Editing a minibinder against a Corallococcus acetyltransferase

The target is an acetyltransferase from Corallococcus.

Target sequence: MSMISVTLPLPIVPAPFRVRVFTPEDMDGVIALYSHPEVARSLNFTVPVPRETLHQKLTGDLEAMRQGKGIRWVLSKDEDPTPLGYLTLFNWSQKDRRAEVGYMVGRSVWGQGVMTGILPALIRFGFEQLNLHRIEGMVNVRNTASYKALTRAGFQQEGVMRGYQADGNGGGFNDIILLALLEDAWRASVAT

Starting binder: FGAGLVPHAFGLPEDTEVKTVEETPTEEIYDVVVPGESDEDAKRYTVTMRLLEDGVVFVMEDQ

Predicted complex (target, then binder):
Amino acid sequence: MSMISVTLPLPIVPAPFRVRVFTPEDMDGVIALYSHPEVARSLNFTVPVPRETLHQKLTGDLEAMRQGKGIRWVLSKDEDPTPLGYLTLFNWSQKDRRAEVGYMVGRSVWGQGVMTGILPALIRFGFEQLNLHRIEGMVNVRNTASYKALTRAGFQQEGVMRGYQADGNGGGFNDIILLALLEDAWRASVAT
Amino acid sequence: FGAGLVPHAFGLPEDTEVKTVEETPTEEIYDVVVPGESDEDAKRYTVTMRLLEDGVVFVMEDQ
Repeated sequence: MSMISVTLPLPIVPAPFRVRVFTPEDMDGVIALYSHPEVARSLNFTVPVPRETLHQKLTGDLEAMRQGKGIRWVLSKDEDPTPLGYLTLFNWSQKDRRAEVGYMVGRSVWGQGVMTGILPALIRFGFEQLNLHRIEGMVNVRNTASYKALTRAGFQQEGVMRGYQADGNGGGFNDIILLALLEDAWRASVAT
Repeated sequence: FGAGLVPHAFGLPEDTEVKTVEETPTEEIYDVVVPGESDEDAKRYTVTMRLLEDGVVFVMEDQ
């Protein structure tokens, strides 16, 4: 009997949402999410964002998955497979047991508290399924909503990276906040 | 897309070589080589990955 079976579950998200692994068949649907002007602007893309730019980004994401440097998922609702979000644990260093969390939800579900259930699911997956010890988040200093979502999930600010990112829609540079959550702190918080 | 997960899923060394040899929308088959001190010492496996509604299943078999 020379057969071993291992199951890697999906992140467990609240109903009515579902997740699946991102595949090439999702390419057009995810491009559509990123292409909404308000979504693209919030993610520091030049607006309007060229389709080829998004295609190149997502092709690189698929290659990073093949190299064991990250996992990407698609968020959907009920039985409708149309992508509503794109979720990631990326920059995964298996040796260093760390990764960065990323997420985007389409404009149609903004203001509905979707990330309240999604972010904890990604965090749990990272610590329990990927054996991480450290999860990082990076947020534009002006993105108060994402900063609050991360700090509510237990992330602690470690610094501000001044002028880290060129502004996609104008002159100048963005300051980025680095936050992190360590495994021991997370386990203590969910044990209560 | 699941090729990068194979070493993690089975606790294999980081220098494990994984080559996708078949793929469909829901299934991939990999040729997996764990290097040894020589080619004769290498361990060789076939891994099948399937996307299911509730997760990703990997099955590893000796070649």

All structures here, and all verdicts on whether an edit strengthens, weakens or maintains binding, are computed rather than measured.

Round 1 applies A3E/V56N to the starting binder, the first parent, and the result is expected to be a much weaker binder. Binder A3 only grazes target R66, while V56, in strand 4, forms a backbone hydrogen bond with target L8. The variant cannot be placed reliably on the target. Asparagine suits strands less well than valine, though either edit could be responsible.

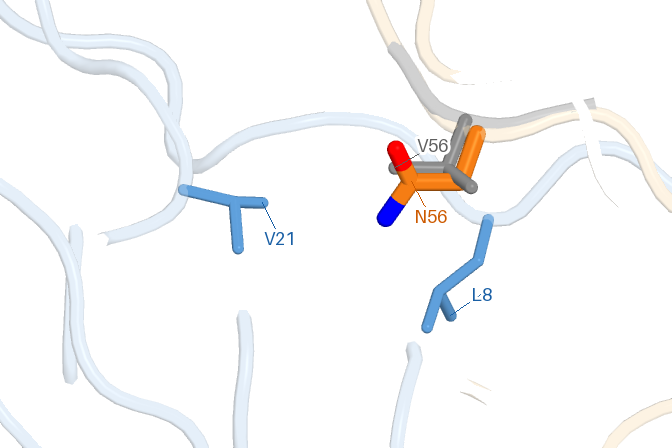
V56N near target L8 and V21, with the old side chain gray, the new one orange and target residues blue. Dashes in these pictures mark polar contacts in a single prediction; a bond that most other predictions lack is treated as absent in the text.

Round 2 tries G4D/F58L, and a far weaker binder is expected. In the parent, G4 and F58 make backbone hydrogen bonds with target R66 and V6, respectively. No dependable complex emerges after editing. Aspartate may crowd a spot where glycine fits, or leucine may fill less space than the ring did.

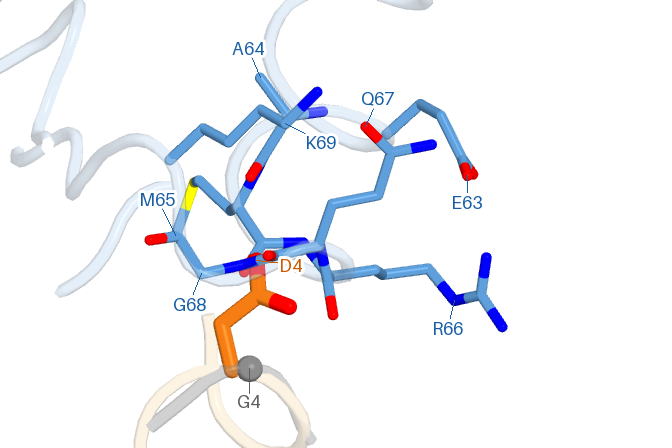
G4D, laid onto the parent's pose, beside target residues E63 through K69.

With L51T/G55V, round 3 is also expected to give a much weaker binder. Binder L51 rests against target V21, and G55 brushes target L8, P9 and L10. The variant's placement is uncertain, so lost hydrophobic contact and added crowding are only possible explanations.

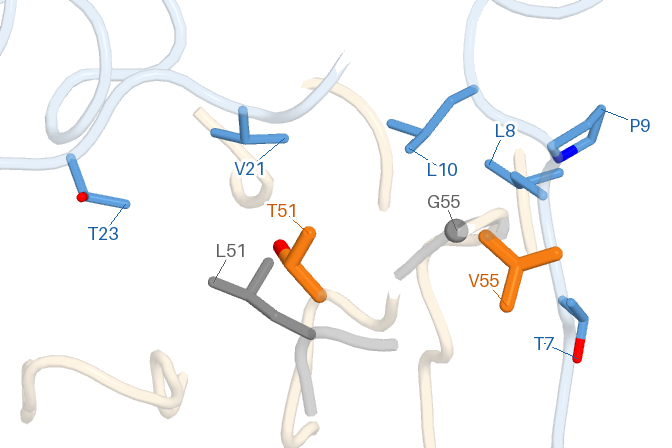
L51T/G55V with target L8, P9, L10 and V21.

Round 4 makes the single edit F1Y, which is expected to weaken binding. Binder F1 lies against target V21 and T23. Tyrosine instead meets target L8, V21 and I71 and hydrogen-bonds to W73 and the backbone of P9, while binder V57 loses target T7. Accommodating the hydroxyl may shift the binder at a cost the new bonds do not repay. The starting design remains the parent.

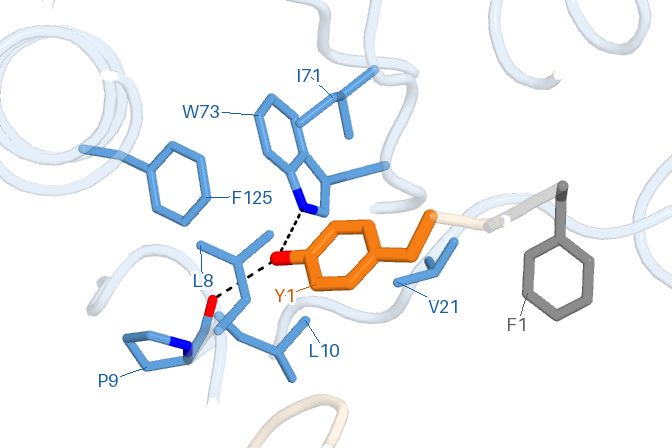
F1Y, with the old binder laid onto the new pose, among target L8, P9, V21, I71 and W73.

Round 5 introduces L5F/A9L in helix 1 and is expected to yield a stronger binder. Binder F5 keeps leucine's contacts with target I71 and W92 and also reaches L8. Binder L9 settles against target V6, which alanine hardly reached. The larger side chains plausibly cover this hydrophobic surface better, even though binder V57 loses target T7. Both edits pass into the new parent.

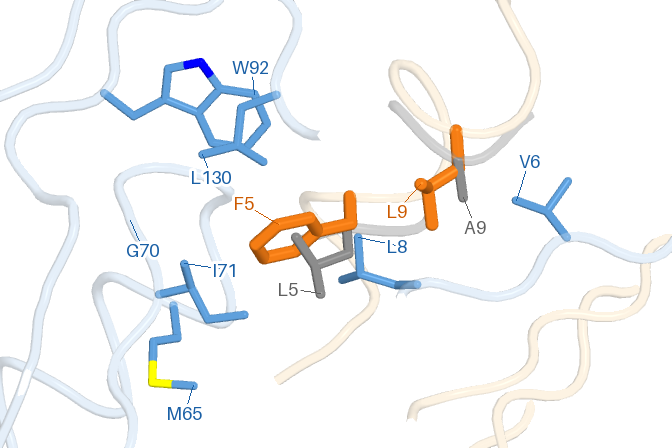
L5F/A9L with target V6, L8, I71 and W92.

In round 6, F10I/F58W is expected to be a far weaker binder. The parent's F10 covers target I4 and V6, and its F58 backbone pairs with that same V6. The variant finds no convincing arrangement, perhaps because reshaping both side chains spoils the fit around this target strand. Neither edit is kept.

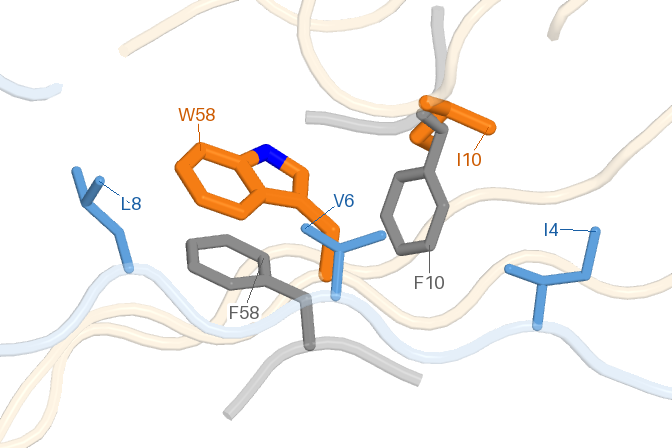
F10I/F58W with target I4, V6 and L8.

Round 7 tests H8F alone, and a stronger binder is expected. Histidine contacts target W92 and L130 and hydrogen-bonds to the backbone of Q129. Phenylalanine gives up that bond, keeps W92 and L130, and adds N131, while binder F5 gains target G68. A larger nonpolar ring seems worth more here than the polar bond. H8F joins the parent.

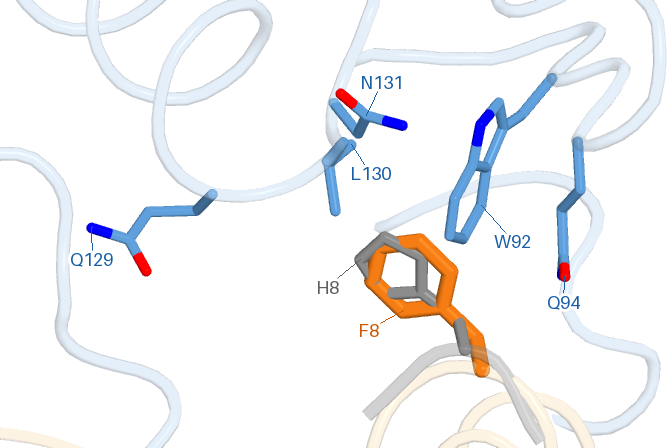
H8F with target W92, Q129, L130 and N131.

Round 8, F8L, is expected to produce a weaker binder. Leucine still touches target W92 and L130 but misses N131, and binder F5 trades target G68 for L130. Taken with histidine, this suggests that the site prefers a side chain both broad and nonpolar. F8 stays.

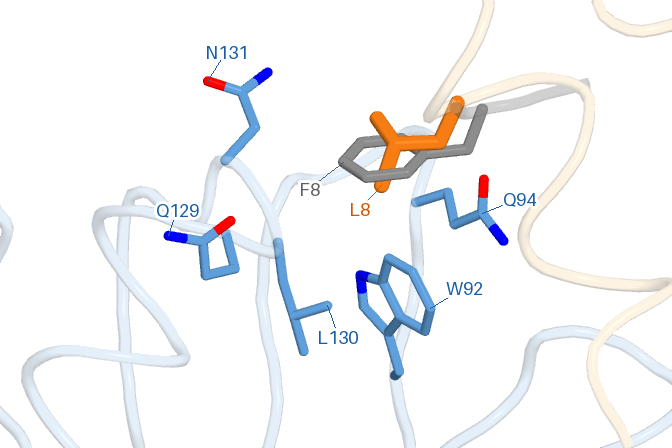
F8L with target W92, Q129, L130 and N131.

After V59T in round 9, binding is expected to be about the same. Threonine, similar in shape to valine, preserves the contact with target M3 and adds a hydrogen bond to target S5. That bond may merely replace one with water. The parent keeps V59.

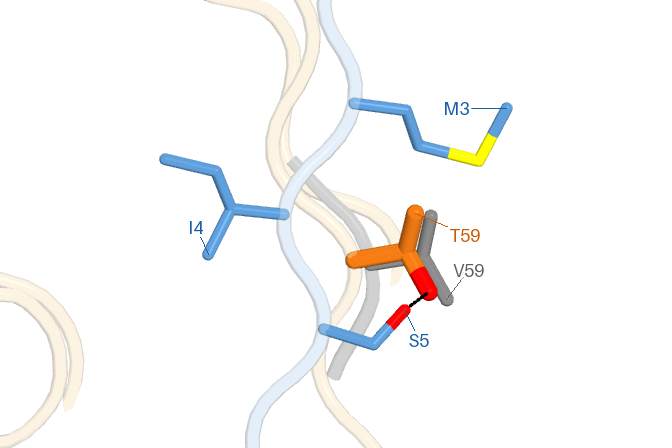
V59T with target M3, I4 and S5.

Round 10 combines F1E/F58I, giving what is expected to be a much weaker binder. In the current parent, F1 sits against target V21, M65 and I71 and shares a backbone hydrogen bond with R66. Glutamate holds no lasting contact, as might be expected of a charge beside a hydrophobic patch. Binder I58 retains the backbone bond to target V6 and adds L8, and F8 gains target Q94. However, binder F5 and L9 lose target L8 and V6, respectively. The pair is dropped.

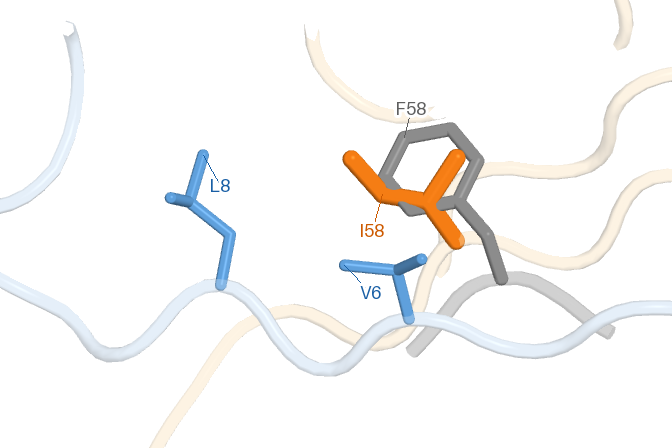
F58I with target V6 and L8.

E17V, in round 11, is expected to leave binding essentially unchanged. Neither residue at this strand 1 position makes steady contact with the target, which probably explains the indifference. The edit is not carried forward.

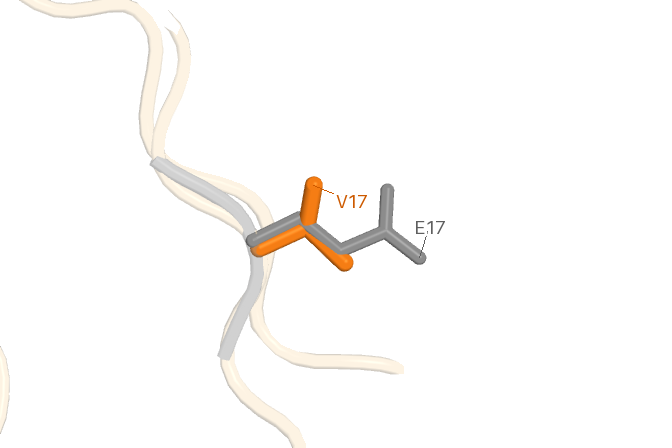
E17V, with no target residue close enough to be drawn.

Round 12 brings F1A/F10S, and the expectation is a far weaker binder. The edits remove the ring facing target V21, M65 and I71 and the ring facing target I4 and V6. No trustworthy complex results, plausibly because so much hydrophobic surface is gone. The parent stands.

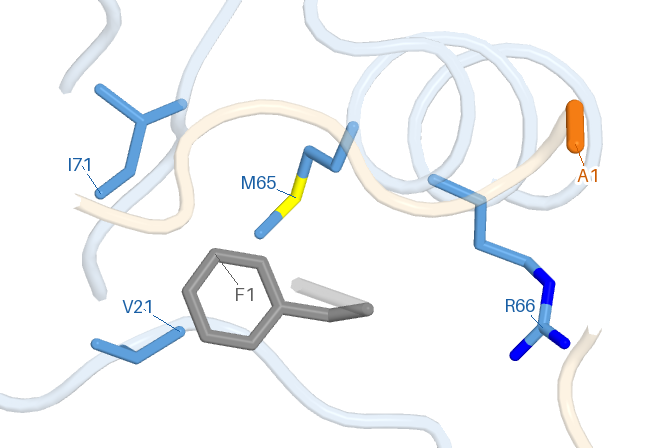
F1A, laid onto the parent's pose, with target V21, M65, R66 and I71.

For round 13, F1V/F58N is expected to be a weaker binder. Valine only skims target V21, M65 and nearby residues, and the backbone bond to R66 disappears. Binder N58 still pairs with target V6, and L51 gains target V21. Valine may be too short for its site, although asparagine could share the blame. Both edits are set aside.

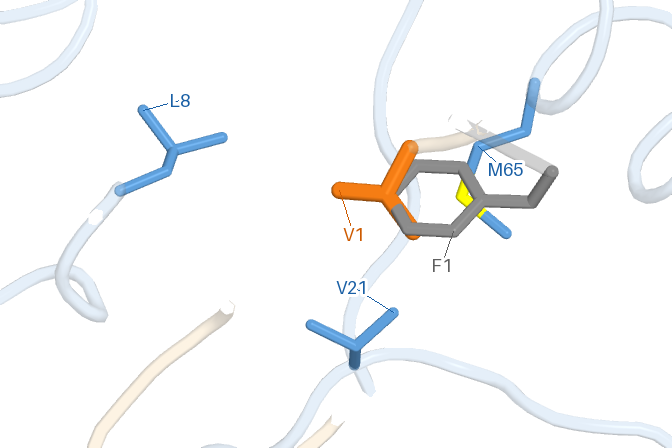
F1V, with the old binder laid onto the new pose, near target L8, V21 and M65.

Round 14 makes F58N/D62G in strand 4, and a much weaker binder is expected. N58 maintains the backbone bond to target V6, while position 62 exchanges a faint touch on target S2 for one on M1. These contacts do not explain so large a loss. The parent is unchanged.

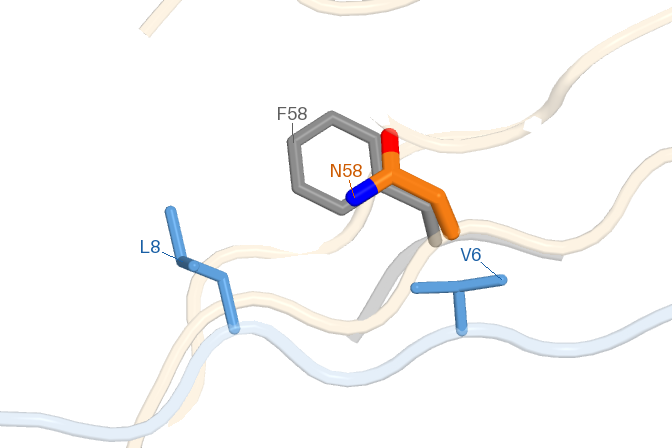
F58N with target V6 and L8.

Round 15 puts F1I/G2L into the binder's opening loop, and this is expected to make a stronger binder. I1 keeps target M65 and the backbone bond to R66, exchanging V21 and I71 for T23. L2 also leans on M65, whereas glycine had no steady partner. Elsewhere, binder F5, F8 and P25 gain target G70, Q94 and E25, respectively. The neighboring aliphatic side chains may seat the loop better, but their effects cannot be separated. Both are kept.

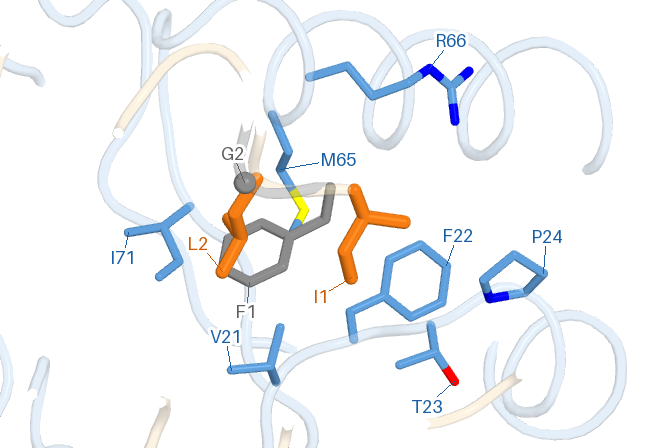
F1I/G2L with target V21, T23, M65, R66 and I71.

The best design overall carries F1I/G2L/L5F/H8F/A9L. Its interface is modelled with confidence, and it is expected to be a much stronger binder than the starting design.

Final binder: ILAGFVPFLFGLPEDTEVKTVEETPTEEIYDVVVPGESDEDAKRYTVTMRLLEDGVVFVMEDQ

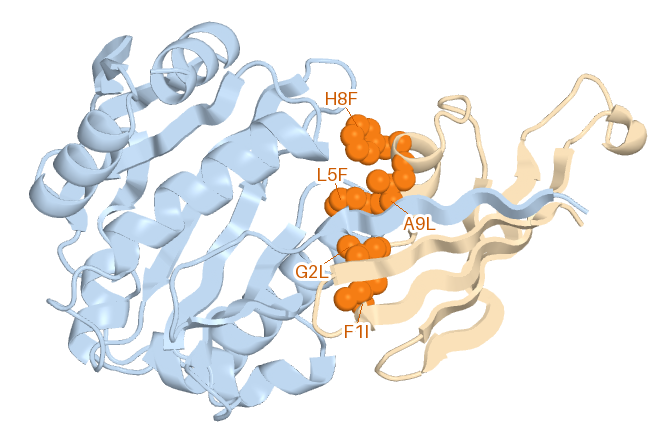
The whole final complex, with the target pale blue, the binder pale orange and side chains that differ from the start as orange spheres.

The predictions favor a binder that pairs a strand with the target's N-terminal strand and covers the nearby surface with large hydrophobic side chains. Binder V56, F58 and M60 supply backbone bonds to target L8, V6 and I4, while V59 and E61 lie against target M3. In helix 1, the favored residues are phenylalanine at 5 for target L8, I71 and W92, leucine at 9 for V6, and phenylalanine at 10 for I4 and V6. The clearest evidence is at binder position 8, where phenylalanine outperforms both histidine and leucine beside target W92 and L130. At positions 1 and 2, isoleucine and leucine together suit target M65, with the backbones of I1 and G4 holding target R66.

The predictions disfavor tyrosine at position 1, despite its added hydrogen bonds. Small or charged residues there, and replacements of G4, F10, G55, V56 or F58, also look risky, though all were tried only alongside another edit. Across these designs, fuller nonpolar packing on an intact strand pairing is predicted to help more than extra side-chain hydrogen bonds.